# Reviewing a minibinder against a DUF7341 domain: mutations along the first two helices

## The surface being covered

The target is a DUF7341 domain-containing protein from Glutamicibacter, and the sequence shown may be only one domain of it. The surface the binder covers is mostly greasy: leucines, an isoleucine, two tryptophans, a methionine and prolines, contributed by helices, strands and loops together. Basic side chains add positive charge to the same site. The binder is a 71-residue helical minibinder.

Every structure here is a model, and every gain, loss or neutral result is a computational estimate, not a measurement.

Target sequence: MRDLIHQLTRTHYFDGKMQESLLAQIEGAAQPDRAGGASGPTSELKVPVDVGAISIRQNIDWEARDLHYSLNGTDTGTLTSIIQAFETEQRDEWVKHLEGKLWEWANSIRSYLNPVKPPRKINQPCPACGVHLYGAEHEVALVLYCWGEDEAMLPPAEWRAQCRVCPAVWEGDQLGWLSKVLAG

Starting design: NELKKKKKEIKAILKQLSAYEQGFGMDLDDEAMYKRLKKLVGKNPELEKFFEKEFQKYLEEKEKRKKKKKQ

Co-folded model of the target and the binder:
Amino acid sequence: MRDLIHQLTRTHYFDGKMQESLLAQIEGAAQPDRAGGASGPTSELKVPVDVGAISIRQNIDWEARDLHYSLNGTDTGTLTSIIQAFETEQRDEWVKHLEGKLWEWANSIRSYLNPVKPPRKINQPCPACGVHLYGAEHEVALVLYCWGEDEAMLPPAEWRAQCRVCPAVWEGDQLGWLSKVLAG
Amino acid sequence: NELKKKKKEIKAILKQLSAYEQGFGMDLDDEAMYKRLKKLVGKNPELEKFFEKEFQKYLEEKEKRKKKKKQ
């Protein structure tokens, strides 16, 4: 939990470089002039609002404040301070729930800002929750994250399978177990 | 020695990839996989030749599995 809060709210080391907080990154993307200022004569044109970045920011803001209110009875302050306050939670069920939400927020920001290649679809039911397809578009629940920076494939030891419906994740030896379970 | 050890590693990785393809029911991107594994081989000409041979065998085995499923 502490590492995810650090990534969301502070400068941190990730994927071989120092990065600003994920909240600052998504906030910058949500602003019309995120690119650090326009260059060239088209800079004065009305830049389309980045609806995707705004939506991600607003959803994180809403969920974080709702959780903070449930835990502490308030939802005031900066989003950064709201999320940092979760670090002091000690009740096991809340810690587990918060860790899941923090991971979802961090992943949604990174996936939006760095849309290299989509995860590969595992066209079988999730063995943890049984869901195969979900949503109005009948999307596959079980996916394999095997891509890294610059559209390069990650080493197999770094691959990660995940259910998009339940919090189940498989890495390392668990990924090997998953492949054997799905084969048979 | 070091060369023999790396050859075993290449074969093990290709075997693991084949297992993942069969277990997950997917056809992994052969070009991306080739490029990733080529980085592990480095610039050793003998190791490069070995890798090319083993990767070709991997592709041939993959093709045989596809034909068998169509039947």
């Amino acid at each position: 939990m502490r590492d995810l809060i650090h990534q969301l709210t502070r400068t941190h080391y990730f994927d071989g470089k120092m990065q600003e907080s994920l909240l600052a990154q998504i906030e910058g993307a949500a602003q019309p002039d995120r690119a650090g200022g326009a260059s060239g004569p088209t800079s004065e044109l009305k830049v389309p609002v980045d609806v995707g970045a705004i939506s991600i920011r607003q959803n994180i803001d809403w969920e974080a404040r709702d959780l903070h209110y449930s835990l502490n009875g308030t939802d005031t302050g900066t989003l950064t301070s709201i999320i940092q306050a979760f670090e002091t939670e000690q009740r096991d069920e809340w810690v587990k729930h918060l860790e899941g939400k923090l991971w979802e927020w961090a992943n949604s920001i990174r996936s939006y800002l760095n849309p290299v290649k989509p995860p590969r679809k595992i066209n079988q039911p999730c063995p943890a929750c049984g869901v195969h397809l979900y949503g109005a578009e009948h999307e596959v629940a079980l996916v394999l994250y095997c891509w890294g920076e610059d559209e390069a494939m990650l080493p197999p030891a770094e691959w990660r399978a995940q259910c998009r419906v339940c919090p189940a994740v498989w890495e390392g030896d668990q990924l090997g177990w998953l492949s054997k379970v799905l084969a048979g | 020695n070091e060369l023999k050890k790396k050859k075993k590693e290449i074969k093990a990785i290709l075997k693991q990839l084949s297992a993942y393809e069969q277990g997950f029911g997917m056809d992994l991107d052969d070009e991306a996989m080739y490029k990733r594994l080529k980085k592990l081989v480095g610039k050793n000409p003998e190791l490069e030749k070995f890798f090319e041979k083993e990767f070709q065998k991997y592709l041939e085995e993959k093709e045989k599995r596809k034909k068998k499923k169509k039947q």

In the starting model, the binder meets the target through helix 1, helix 2 and the loop between them. On helix 1, the binder's F24 sits among the target's I122, L144, L175, L178, S179 and L182. One turn earlier, the binder's Y20 touches the target's W159, L175 and S179, while I13, Q16 and L17 lie against the target's P156, with L17 also reaching W159.

In the loop, the binder's M26 contacts the target's R120, I122 and L144, L28 contacts W159, and D29 forms a salt bridge with K117. The backbones of the binder's G23 and D27 hydrogen-bond to the target's Q124 and R120. On helix 2, the binder's A32, M33 and R36 gather around the target's M153, with A32 also touching W147 and R36 touching P155. Helix 3 has no listed contact with the target.

## D29E with K43G

The first variant changes two loop residues of the binder. D29 pairs with the target's K117 and rests against W147; its mutation to E keeps the negative charge on a longer side chain. K43, in the loop after helix 2, has no lasting contact with the target, and G removes its side chain.

Predicted binding is essentially unchanged, so the starting design remains the current lead. E29 keeps both the salt bridge to K117 and the contact with W147. Elsewhere, the model loses the G23 backbone hydrogen bond to the target's Q124 and the contact between A32 and M153, while Y20 gains P156 and L28 gains M153. The preserved charge at position 29 probably accounts for much of the similarity.

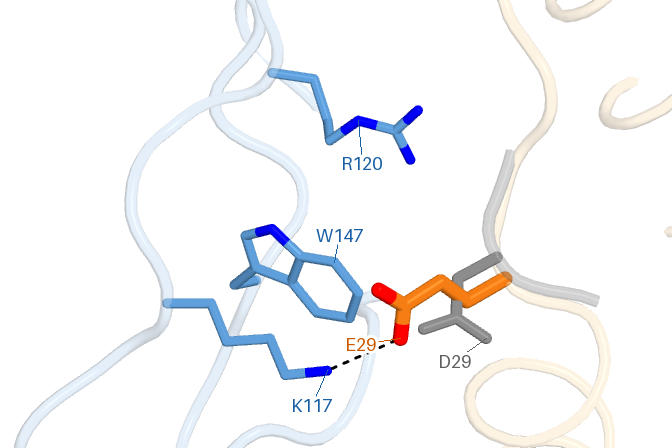
Close-up of D29E, with the old side chain in gray, the new one in orange and the target's K117, R120 and W147 in blue. Dashes in these pictures mark polar contacts in a single prediction; the text counts only contacts that most of the models share.

## G23A

G23 lies near the end of helix 1, just before F24. It has no side chain, and its backbone hydrogen-bonds to the target's Q124. The mutation to A adds a single methyl group.

This variant is predicted to destabilize the complex, and the current lead stays as it is. The model gives no reliable placement for A23, so its new contacts cannot be read. Losing the hydrogen bond is not a sufficient explanation, since that bond also disappears in the D29E/K43G model without a predicted cost. The added bulk may be poorly tolerated where the binder runs close to the target.

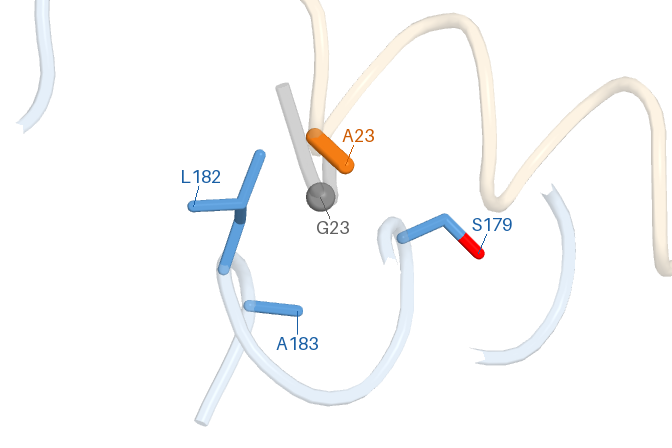
Close-up of G23A, with the target's S179, L182 and A183.

## F24N with L28S

Two greasy residues become small polar ones. F24 fills the space between the target's I122, L144, L175, L178, S179 and L182, and N replaces its aromatic ring with an amide. L28, in the loop, touches the target's W159, and S leaves a short hydroxyl-bearing side chain there.

Predicted binding is weaker, and the current lead does not change. Neither new residue is placed reliably. A likely reason is that polar groups are a poor match for these largely nonpolar surroundings, but the pair does not show how much each mutation contributes.

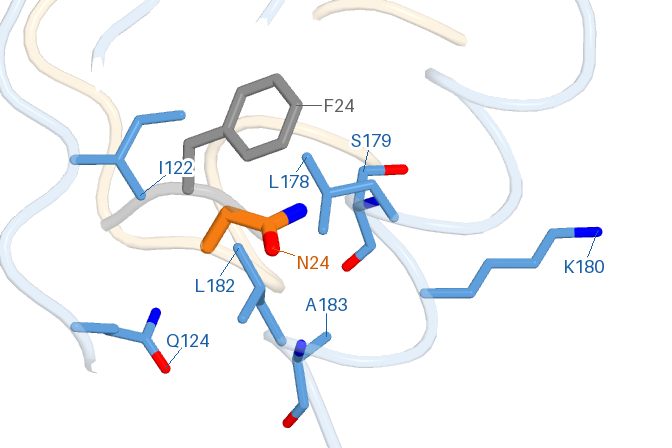
Close-up of F24N, with the variant laid onto the earlier design's pose and the target's I122, Q124, L178, S179, K180, L182 and A183 drawn.

## Y20F with F24R

Both mutations fall on the helix 1 face that meets the target. Y20 touches the target's W159, L175 and S179; F keeps the ring and drops the hydroxyl. F24 occupies its mostly nonpolar pocket, and R brings a long, positively charged side chain to it.

The complex is predicted to be less stable, so this variant is not carried forward. The model does not settle on a position for either residue. Placing a charge among the target's leucines is a plausible cause, though the effect of Y20F is hidden by the accompanying mutation.

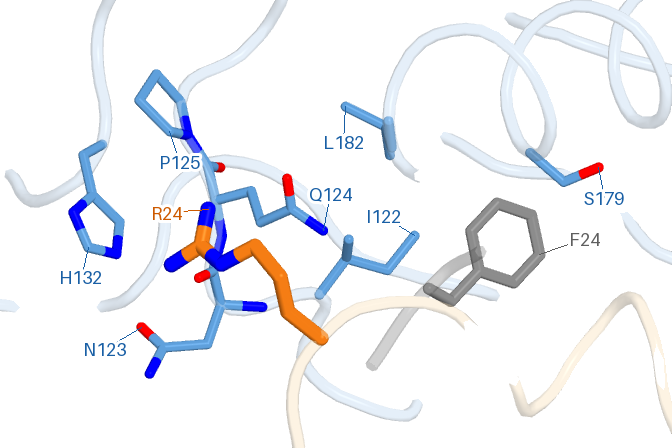
Close-up of F24R, with the variant laid onto the earlier design's pose and the target's I122, N123, Q124, P125, H132, S179 and L182 drawn.

## F24N with L28F

Here F24N returns with a different partner. F24 again gives up its contacts with I122, L144, L175, L178, S179 and L182 of the target for a polar amide. At position 28, the leucine that touches the target's W159 becomes a larger, aromatic F.

Predicted binding is weaker than for the current lead, which stays in place. Neither N24 nor F28 has a dependable placement, so the model cannot show whether F28 meets W159. The polar residue at position 24 may again be the poor fit; L28F cannot be judged from this combination.

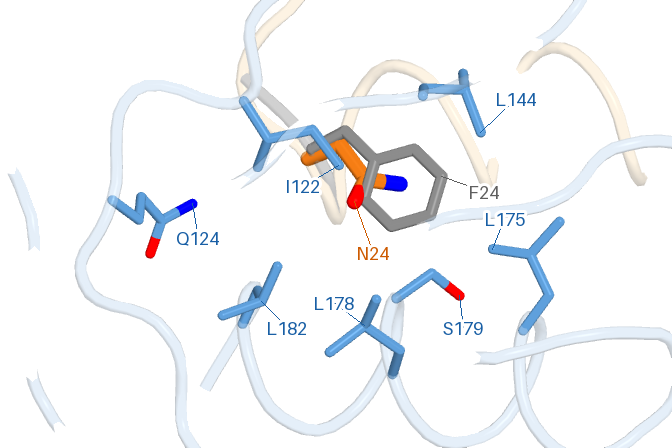
Close-up of F24N, with the variant laid onto the earlier design's pose and the target's I122, Q124, L144, L175, L178, S179 and L182 drawn.

## V41T

V41 sits on helix 2, beyond the residues that meet the target, and has no lasting contact with it. The mutation to T is a change of similar size that swaps a methyl group for a hydroxyl.

This variant is predicted to stabilize the complex, and it becomes the current lead. T41 still has no contact of its own. The one listed change is at R36 of the binder, whose side chain now hydrogen-bonds to the backbone of the target's M153. That bond may help, but the contacts do not explain how a mutation at position 41 produces it.

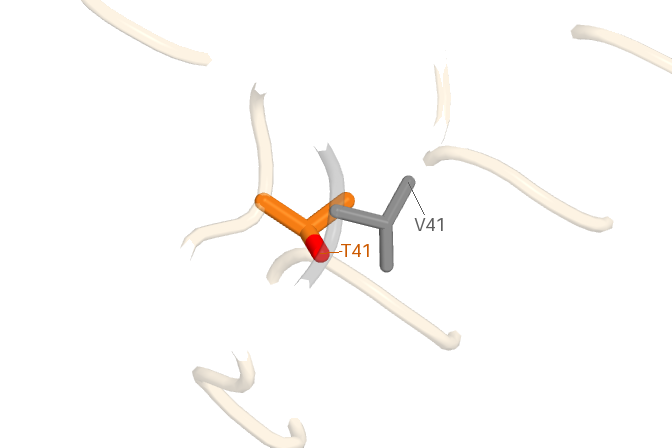
Close-up of V41T, with no target residue close enough to be drawn.

## Y20Q with F24W

With T41 in place, two aromatic positions on helix 1 change. Y20, against the target's W159, L175 and S179, becomes Q, which is polar and has no ring. F24 becomes W, which remains aromatic but is larger than the phenylalanine held among I122, L144, L175, L178, S179 and L182.

Predicted binding is much weaker, and the V41T variant remains the current lead. No trustworthy placement emerges for Q20 or W24. The larger ring system may not fit where F24 does, and losing the tyrosine ring may matter too; the pair does not separate these possibilities.

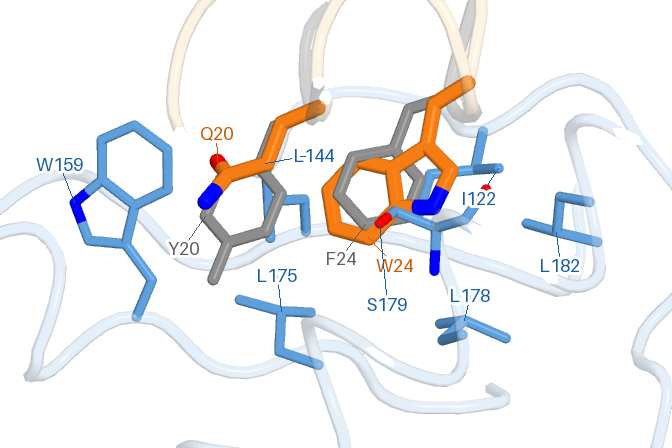
Close-up of F24W and Y20Q, with the variant laid onto the earlier design's pose and the target's I122, L144, W159, L175, L178, S179 and L182 drawn.

## M26I with R36V

M26, in the loop after helix 1, touches the target's R120, I122 and L144; I replaces its flexible side chain with a branched one. On helix 2, R36 reaches the target's L154 and P155, and its side chain hydrogen-bonds to the backbone of M153. V is shorter, uncharged and unable to make that side-chain bond.

The pair is predicted to stabilize the complex, and both mutations join V41T in the current lead. This happens even though the listed contacts shrink: I26 keeps only R120, and V36 keeps only P155. The contacts therefore do not explain the gain. Removing a charge beside nonpolar target residues is one possible contribution, but neither mutation is tested alone.

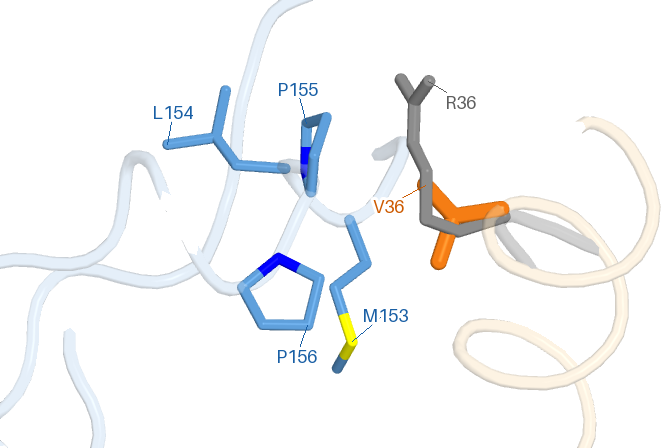
Close-up of R36V, with the target's M153, L154, P155 and P156.

## F24L with V36S

F24 becomes L, which is still nonpolar but smaller and without a ring. V36, resting against the target's P155, becomes S, a small polar residue.

This variant is predicted to destabilize the complex strongly, leaving the current lead unchanged. Here the new contacts can be read. L24 keeps L144, L178 and S179 of the target but loses I122, L175 and L182. S36 touches M153 and its side chain hydrogen-bonds to that residue's backbone. The binder's I13 and Q16 gain contact with P156, and L17 with M153, while the G23 and D27 backbone hydrogen bonds and the A32 contact with M153 disappear. Leucine's smaller size may leave the F24 pocket underfilled, although V36S could share in the loss.

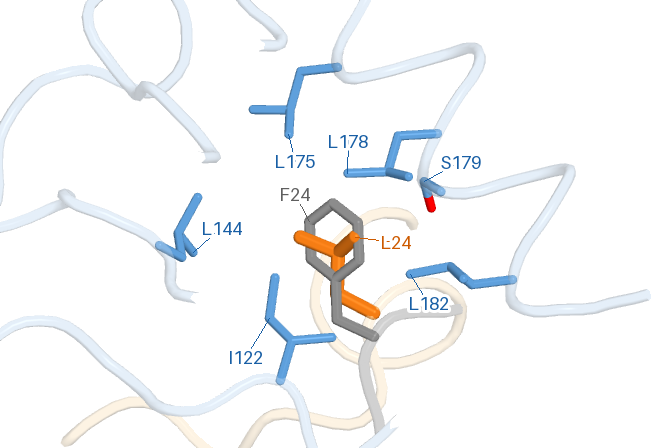
Close-up of F24L, with the target's I122, L144, L175, L178, S179 and L182.

## F24Y with D29R

F24 becomes Y, which keeps the ring and adds a hydroxyl. D29, in its salt bridge with the target's K117 and in contact with W147, becomes R, reversing its charge.

Predicted binding drops sharply, and the current lead stands. Neither new side chain is placed with confidence. Arginine would be expected to repel the positively charged K117, while tyrosine brings a polar group to a mostly greasy pocket. The combination does not say which matters more.

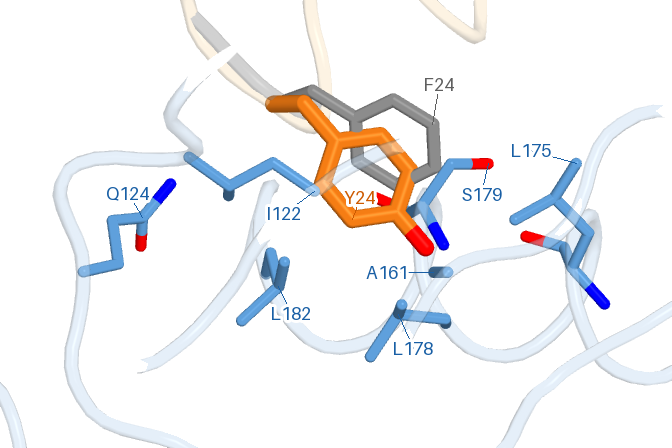
Close-up of F24Y, with the variant laid onto the earlier design's pose and the target's I122, Q124, A161, L175, L178, S179 and L182 drawn.

## K53E

K53 is on helix 3, away from the modelled interface, and has no lasting contact with the target. The mutation to E reverses its charge.

Predicted binding stays about the same, so the current lead keeps K53. E53 also makes no lasting contact. Its distance from the target is a reasonable explanation for the neutral result.

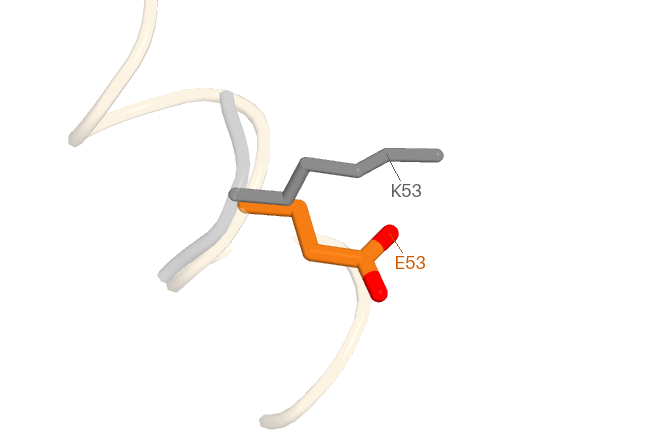
Close-up of K53E, with no target residue close enough to be drawn.

## F24Y

This variant carries F24Y without a partner. The phenylalanine touches the target's I122, L144, L175, L178, S179 and L182, and the mutation adds only a hydroxyl to its ring.

The complex is predicted to be far less stable, and the current lead is retained. Y24 has no reliable placement. With nothing else changed, the predicted loss belongs to this mutation. The likely reason is that the pocket has little room, or little use, for the added polar group.

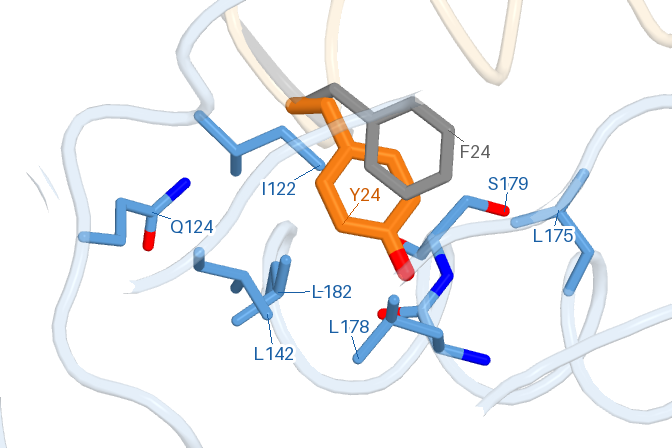
Close-up of F24Y, with the variant laid onto the earlier design's pose and the target's I122, Q124, L142, L175, L178, S179 and L182 drawn.

## F24A with L28A

Both residues are cut back to a methyl group. F24 gives up the ring that fills its pocket, and L28 gives up the side chain that touches the target's W159.

Predicted binding is much weaker, with no change to the current lead. The model finds no dependable position for either alanine. Alanine is nonpolar, so lost size is a more likely reason than mismatched polarity, but the two losses cannot be weighed separately.

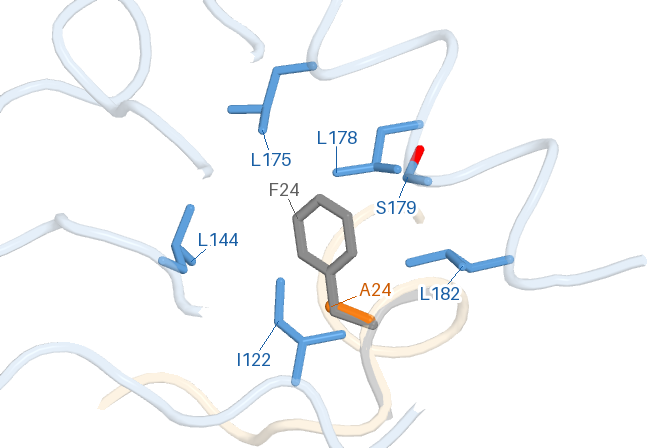
Close-up of F24A, with the variant laid onto the earlier design's pose and the target's I122, L144, L175, L178, S179 and L182 drawn.

## F24P

F24 changes alone again, this time to P. Proline is nonpolar but smaller than phenylalanine, has no aromatic ring, and tends to disrupt helices.

This mutation is predicted to destabilize the complex severely, so F24 stays in the current lead. P24 is not placed reliably. Loss of the aromatic side chain and strain on helix 1 are both plausible causes.

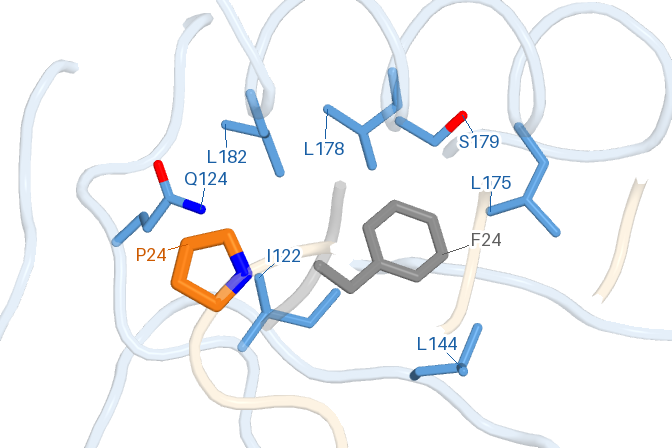
Close-up of F24P, with the variant laid onto the earlier design's pose and the target's I122, Q124, L144, L175, L178, S179 and L182 drawn.

## L17I with L28F

L17, on helix 1, touches the target's P156 and W159; I is a branched side chain of the same size and character. L28, in the loop, touches W159, and F offers it a larger aromatic surface.

Predicted binding is stronger, and both mutations enter the current lead. I17 keeps its two contacts. F28 keeps W159 and adds L144 and M153 of the target, while D29 loses its contact with W147. The wider reach of F28 is a likely contributor, but L17I comes with it and may also matter.

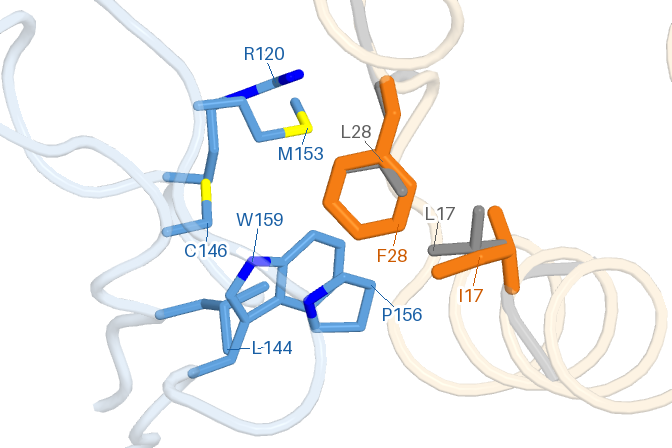
Close-up of L28F and L17I, with the target's R120, L144, C146, M153, P156 and W159.

## D29E

D29E now appears alone, in the current lead that carries F28. In this model, D29 has only marginal contact with the target's K117, W147 and M153. The mutation again lengthens the side chain and keeps its negative charge.

Predicted binding is about the same, and D29 is retained. E29 forms a salt bridge with the target's R120 and touches W147, yet these clearer contacts bring no predicted gain. The contacts do not explain why.

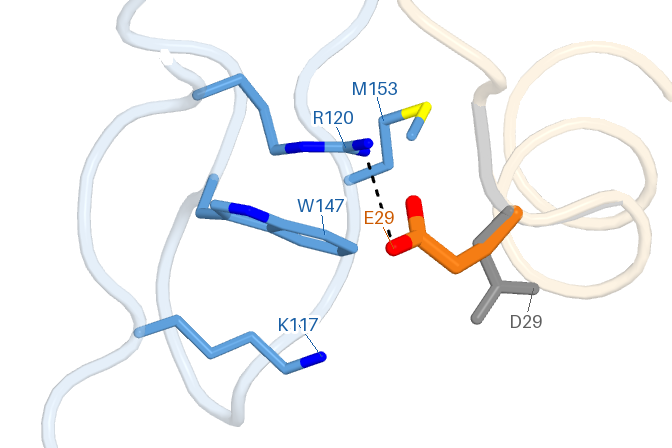
Close-up of D29E, with the target's K117, R120, W147 and M153.

## The resulting design

The best design overall combines L17I, M26I, L28F, R36V and V41T. Its predicted binding is far stronger than that of the starting design.

Final design: NELKKKKKEIKAILKQISAYEQGFGIDFDDEAMYKVLKKLTGKNPELEKFFEKEFQKYLEEKEKRKKKKKQ

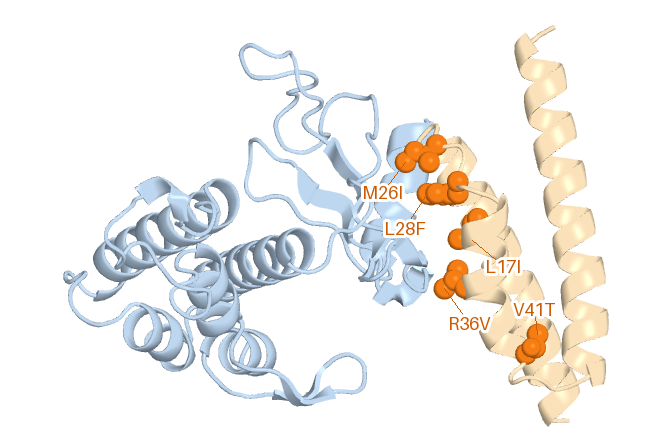
The whole final complex, with the target in pale blue, the binder in pale orange and the side chains that differ from the start shown as orange spheres.

## What this target wants from a binder

The predictions favor phenylalanine at position 24 above all. N, R, W, Y, L, A and P all do worse there, and Y and P do so without a partner mutation. The pocket formed by the target's I122, L144, L175, L178, S179 and L182 appears to want an aromatic, nonpolar side chain of just this size.

Nearby, the predictions favor keeping glycine at position 23. Y20 is best kept as well, though its two replacements were only tried beside changes to F24.

Around the target's M153, P155, P156 and W159, nonpolar side chains are favored: I17, F28 and V36, alongside the untested I13, A32, M33 and L37. F28 has support only in the pairing with L17I, and V36 only in the pairing with M26I, so their separate contributions remain open. I26 carries the same doubt.

Position 29 accepts either acidic residue, which suits the target's basic K117 and R120. Arginine there is best avoided on charge grounds, although its only trial also includes the damaging F24Y. Away from the interface, K53E is neutral, while V41T is predicted to help for reasons the contacts leave unclear.